# Mutations in a minibinder against a Pseudoalteromonas SGNH/GDSL hydrolase family protein

Target sequence: MNKYTGLLCLSLLPTLLLGACGGSGGDGASDVDNQNSSEQNQPREGAADLVKNYIKPASLVVNSDVEHYQIAMVGNSHSSGLAPTLKHAIETMSPDKTVNVEVLGFGFTDNLIGDYEVVKRFTQPDTPWTHLIIQGQKYSQSMSKYYSTEATRQWVAMAKTHGATPILFPEHPQRGNTVEGGYVHGIHKSIAAAEPSCLAPIAKAWYGTIASRPELTLHAADGNHADSLGILLSSLVFTQIITGQSVDKGSTSIVAGVSPELQGELAQHAAQAIAEQPACPENI

Starting binder: SDDDDEELDEFLEFLDEYLDSLLWVLRKQGSGKAPRVKELLRWAERQMRDWQRRHRNGDSGGVDPDEEAERIIEEFQRGMRRILNS

Nothing was measured in the laboratory; all structures and outcomes are computational predictions.

## Leu41Phe+Glu74Gln

Binder residues Leu41 (helix 2) and Glu74 (helix 3) had no stable target contacts. Together, the mutations helped predicted binding, and the variant became the parent. Neither new residue engaged the target, although binder Met48 now packed against target Tyr4. The effect may have been indirect and could not be assigned to either mutation.

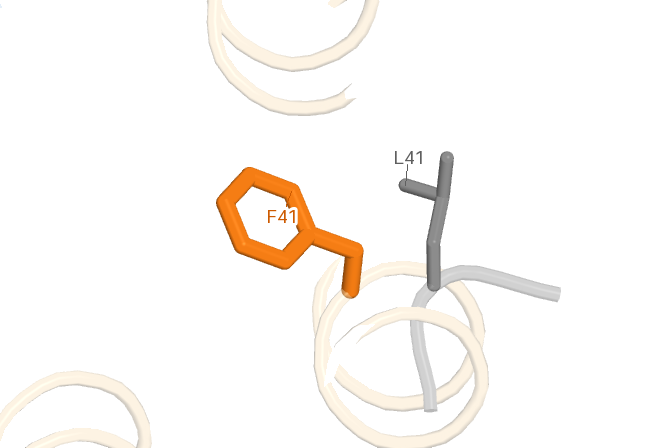
Leu41Phe, with the old side chain gray and the new one orange; target residues, blue in close-ups, are too distant to appear. In every panel, a dashed line is a polar contact in that particular model; the discussion ignores those that don't recur across predictions.

## Ser21Asp

Binder Ser21 (helix 1) hydrogen-bonded to target Ser77 and packed against Asn76 and Phe106. Given Ser21Asp, the model expected diminished binding, and the parent was kept. Aspartate hydrogen-bonded to Asn76 and Ser77 but lost Phe106 and the bond to the Ser77 backbone. This site probably suited a small, neutral hydroxyl better than a charge.

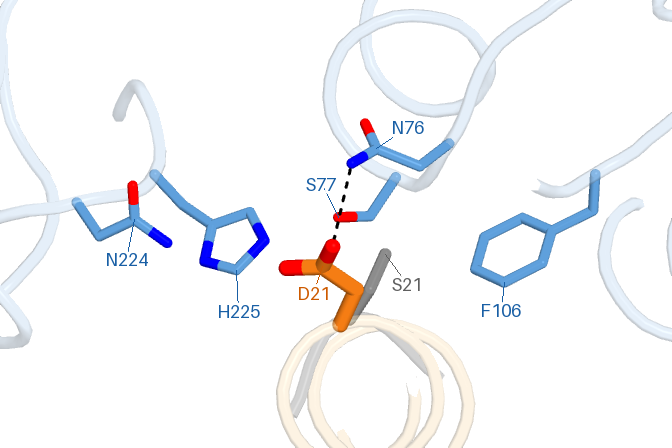
Ser21Asp with target Asn76, Ser77, Phe106, Asn224 and His225.

## Leu8Lys

Binder Leu8 (helix 1) only grazed target Tyr4. Predicted affinity for the variant went down, and it was discarded. The complex could not be modelled confidently, leaving the cause uncertain; a charge may have disturbed nonpolar packing near Tyr4 or within the binder.

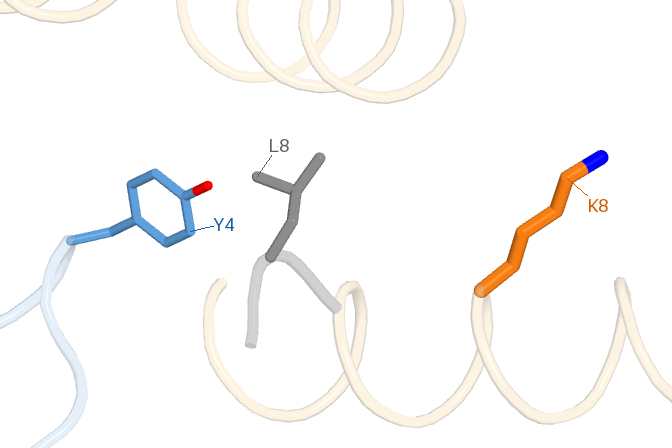
Leu8Lys overlaid on the parent's pose, with target Tyr4.

## Glu17Asp

Binder Glu17 (helix 1) packed against target Phe108. With Glu17Asp, modelled binding improved, and the variant became the parent. Aspartate kept Phe108, added packing against Ser140 and Gln141, and hydrogen-bonded to Tyr147 and the Gln141 backbone. Glutamate had made both bonds in the starting design, so the shorter side chain may simply have held them more reliably.

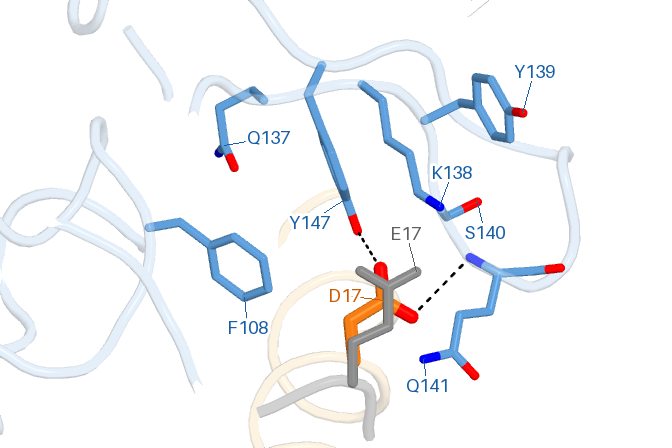
Glu17Asp with target Phe108, Ser140, Gln141, Tyr147 and neighbors.

## Trp51Phe

Binder Trp51 (helix 2) packed against target Tyr4. The mutation hindered predicted binding and was not retained. Phenylalanine still reached Tyr4, but the binder shifted, trading contacts with target Asn2 and Lys3 for contacts with Met1. The larger indole ring may have been needed to seat the target's N-terminus.

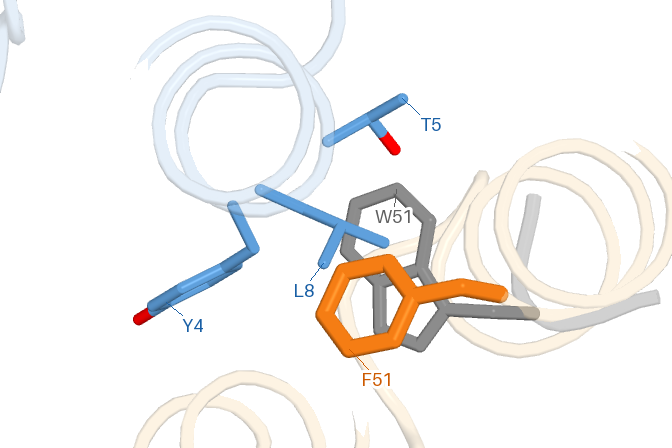
Trp51Phe with target Tyr4, Thr5 and Leu8, the parent overlaid on the new pose.

## Glu45Lys

Binder Glu45 (helix 2) made no persistent contact with the target. Expected binding was improved, and this variant became the parent. Lysine did not engage the target either, while helix 1 exchanged contacts with target Leu17 for ones with Thr15 and Leu16. These changes offered no clear explanation, though reducing the binder's net negative charge may have contributed.

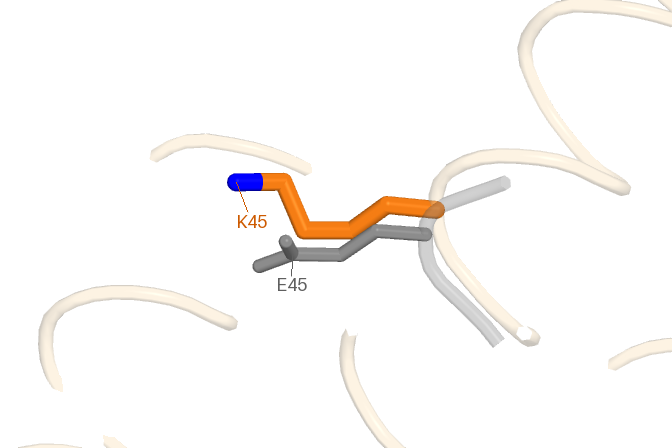
Glu45Lys, with no target residue close enough to show.

## Phe11Leu

Binder Phe11 (helix 1) rested against target Tyr4 and Thr5. Predicted affinity fell sharply, and the parent was kept. Leucine touched target Thr5 and Leu8 but not Tyr4, the pose moved, and binder Glu7 lost hydrogen bonds to the backbone at target Asn2 and Lys3. The flat aromatic ring probably helped position this segment.

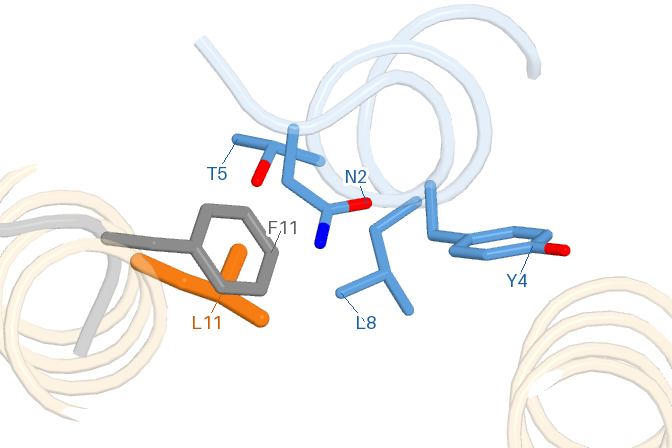
Phe11Leu with target Asn2, Tyr4, Thr5 and Leu8.

## Phe14Asp

Binder Phe14 (helix 1) packed against target Thr5, Phe108, Asn111 and Tyr147, with a backbone hydrogen bond to Tyr147. Modelled binding suffered severely, and the mutation was dropped. Aspartate touched Phe108 and hydrogen-bonded to Tyr147, but Thr5 and Asn111 were lost and the binder shifted. A short, charged side chain was likely a poor filler for this partly aromatic pocket.

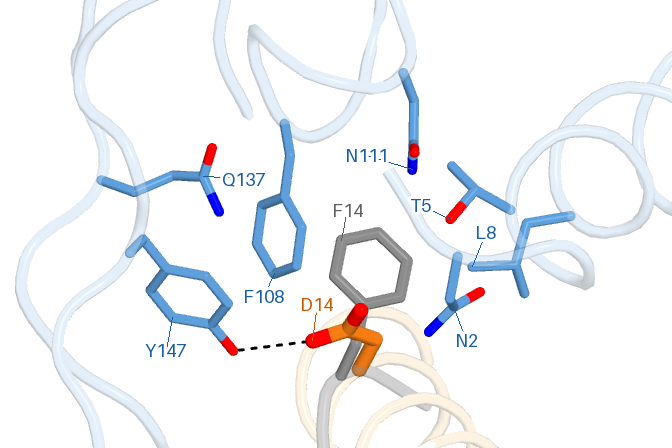
Phe14Asp with target Thr5, Phe108, Asn111, Tyr147 and neighbors.

## Phe14Tyr+Ile73Met

Binder Phe14 occupied the same pocket, and Ile73 (helix 3) packed against target Tyr4 and Leu7. The pair was roughly binding-neutral in the prediction, so the parent stayed. Tyrosine preserved most of the ring's packing and added hydrogen bonds to target Asp110 and Asn111, whereas methionine kept Leu7 but lost Tyr4. Both mutations may have been tolerated, or their effects may have cancelled.

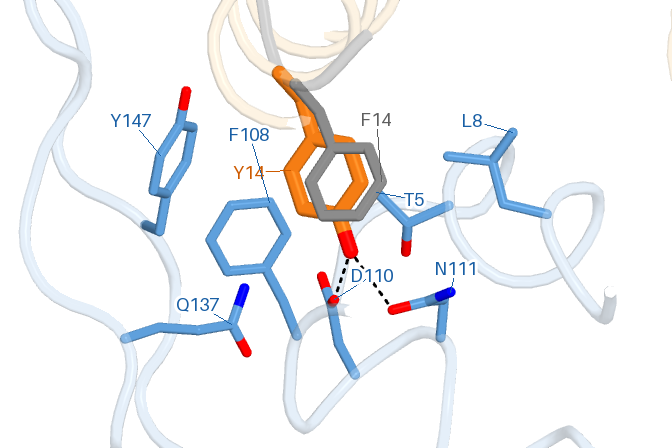
Phe14Tyr with target Phe108, Asp110, Asn111, Tyr147 and neighbors.

## Phe11Met

In the parent, binder Phe11 contacted target Tyr4 and Thr5. Given methionine here, expected binding was greatly diminished, and the variant was set aside. Methionine reached target Asn2, Tyr4, Thr5 and Leu8, yet binder Glu7 again lost its hold on Lys3. As with leucine, hydrophobicity apparently could not substitute for a rigid ring.

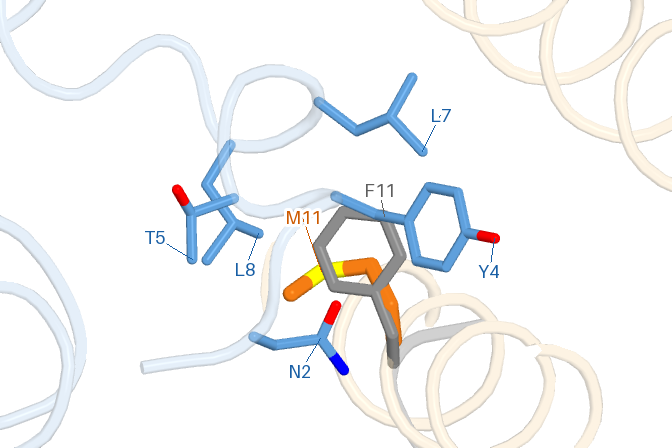
Phe11Met with target Asn2, Tyr4, Thr5, Leu7 and Leu8.

## Trp24Ala

Binder Trp24 (helix 1) lay against target Ser77, Asp222 and His225. Predicted affinity dropped steeply, and tryptophan was retained. No reliable pose emerged for the variant. A methyl group could not cover the same surface as the indole, which probably anchored this end of the helix.

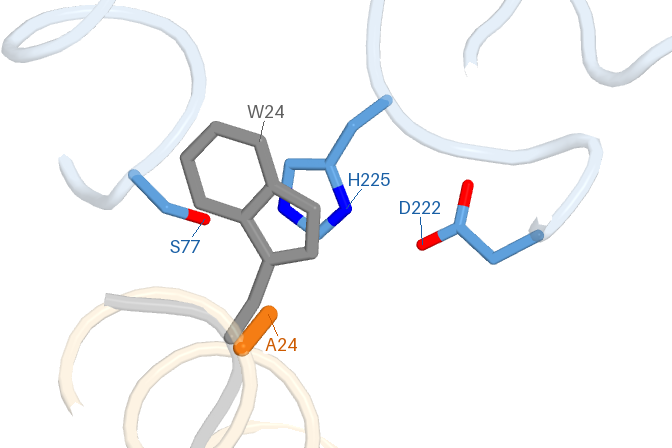
Trp24Ala overlaid on the parent's pose, with target Ser77, Asp222 and His225.

## Arg81Asp

Binder Arg81 (helix 3) packed against target Leu13 and formed a salt bridge with Asp33. Modelled binding suffered heavily, and the parent was kept. Aspartate held no target contact, and binder Tyr18 lost its hydrogen bond to the target Phe106 backbone. The loss of arginine's reach and positively charged, hydrogen-bonding tip was a plausible cause.

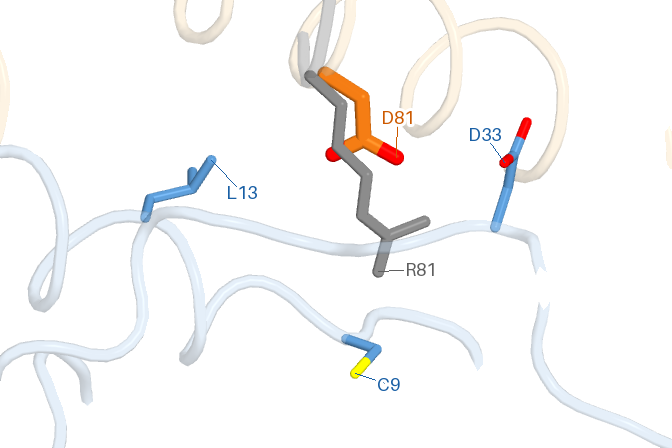
Arg81Asp with target Cys9, Leu13 and Asp33.

## Glu75Arg

Binder Glu75 (helix 3) had no lasting target contact. The mutation helped predicted binding and was carried forward. Arginine also stayed clear of the target, so contacts did not explain the gain. Like Glu45Lys, it made an acidic binder less negative, which may have eased charge repulsion.

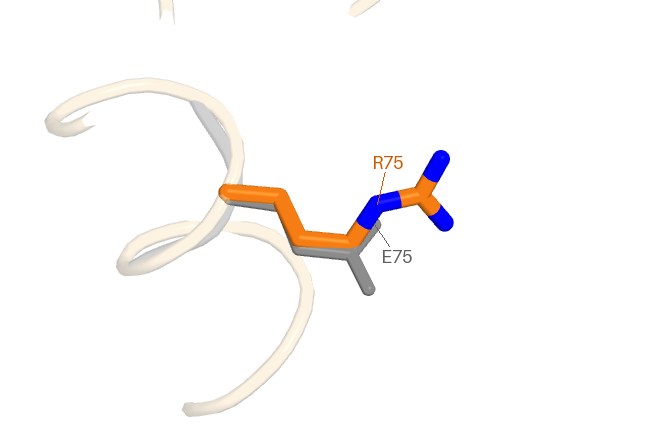
Glu75Arg, with no target residue within drawing range.

## Arg81Phe

In the new parent, binder Arg81 packed against target Leu13 and hydrogen-bonded to the Cys9 backbone. Expected binding was much diminished, and the mutation was not kept. Phenylalanine packed against target Leu12 instead, and helix 1 lost contacts with Lys145 and Tyr147. Together with Arg81Asp, this suggested a need for a long hydrogen-bond donor despite the nearby leucines.

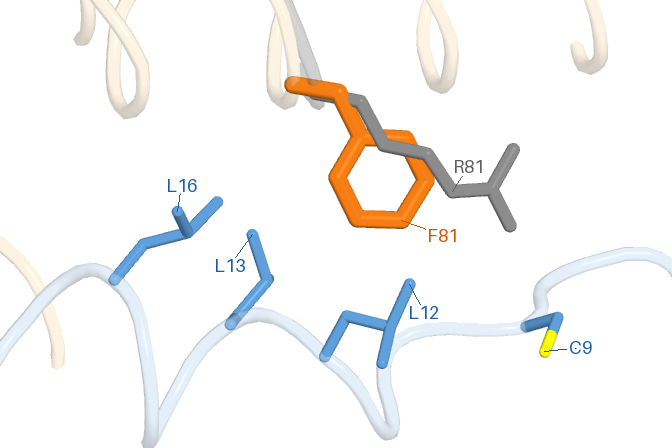
Arg81Phe with target Cys9, Leu12, Leu13 and Leu16.

## Final design

The best design carried Glu17Asp+Leu41Phe+Glu45Lys+Glu74Gln+Glu75Arg. Its interface was modelled confidently, and its predicted binding was far better than the starting binder's.

Final binder: SDDDDEELDEFLEFLDDYLDSLLWVLRKQGSGKAPRVKELFRWAKRQMRDWQRRHRNGDSGGVDPDEEAERIIQRFQRGMRRILNS

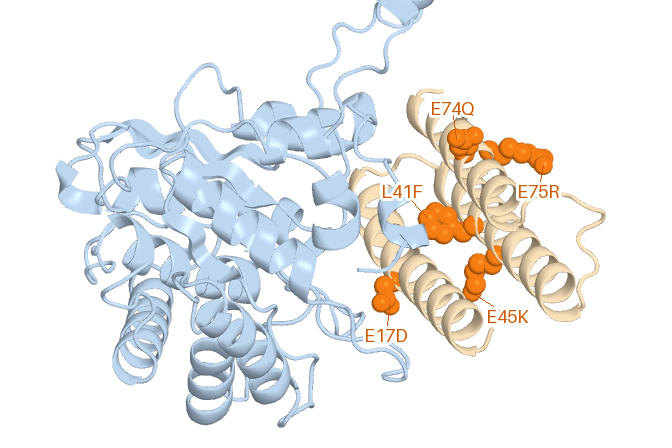
The final complex, with the target pale blue, the binder pale orange and mutated side chains as orange spheres.

## What the predictions favored

Binder helix 1 carried most of the interface. The predictions favored aromatic side chains at Phe11 against target Tyr4 and Thr5, at Phe14 between target Phe108 and Tyr147, and at Trp24 against target His225. Tyrosine at position 14 appeared tolerable, though it was tested only in a pair. Short polar residues suited the positions between these anchors, with Asp17 bonding to target Gln141 and Tyr147, and neutral Ser21 to target Asn76 and Ser77. The other helices contributed Trp51 against target Tyr4 and Arg81 beside target Cys9 and Leu13.

The predictions disfavored shrinking either tryptophan, making position 11 aliphatic, placing lysine at 8 or aspartate at 14 or 21, and replacing Arg81 with an acidic or aromatic residue. Away from the interface, they favored basic residues over glutamate at 45 and 75, for reasons the contacts did not establish.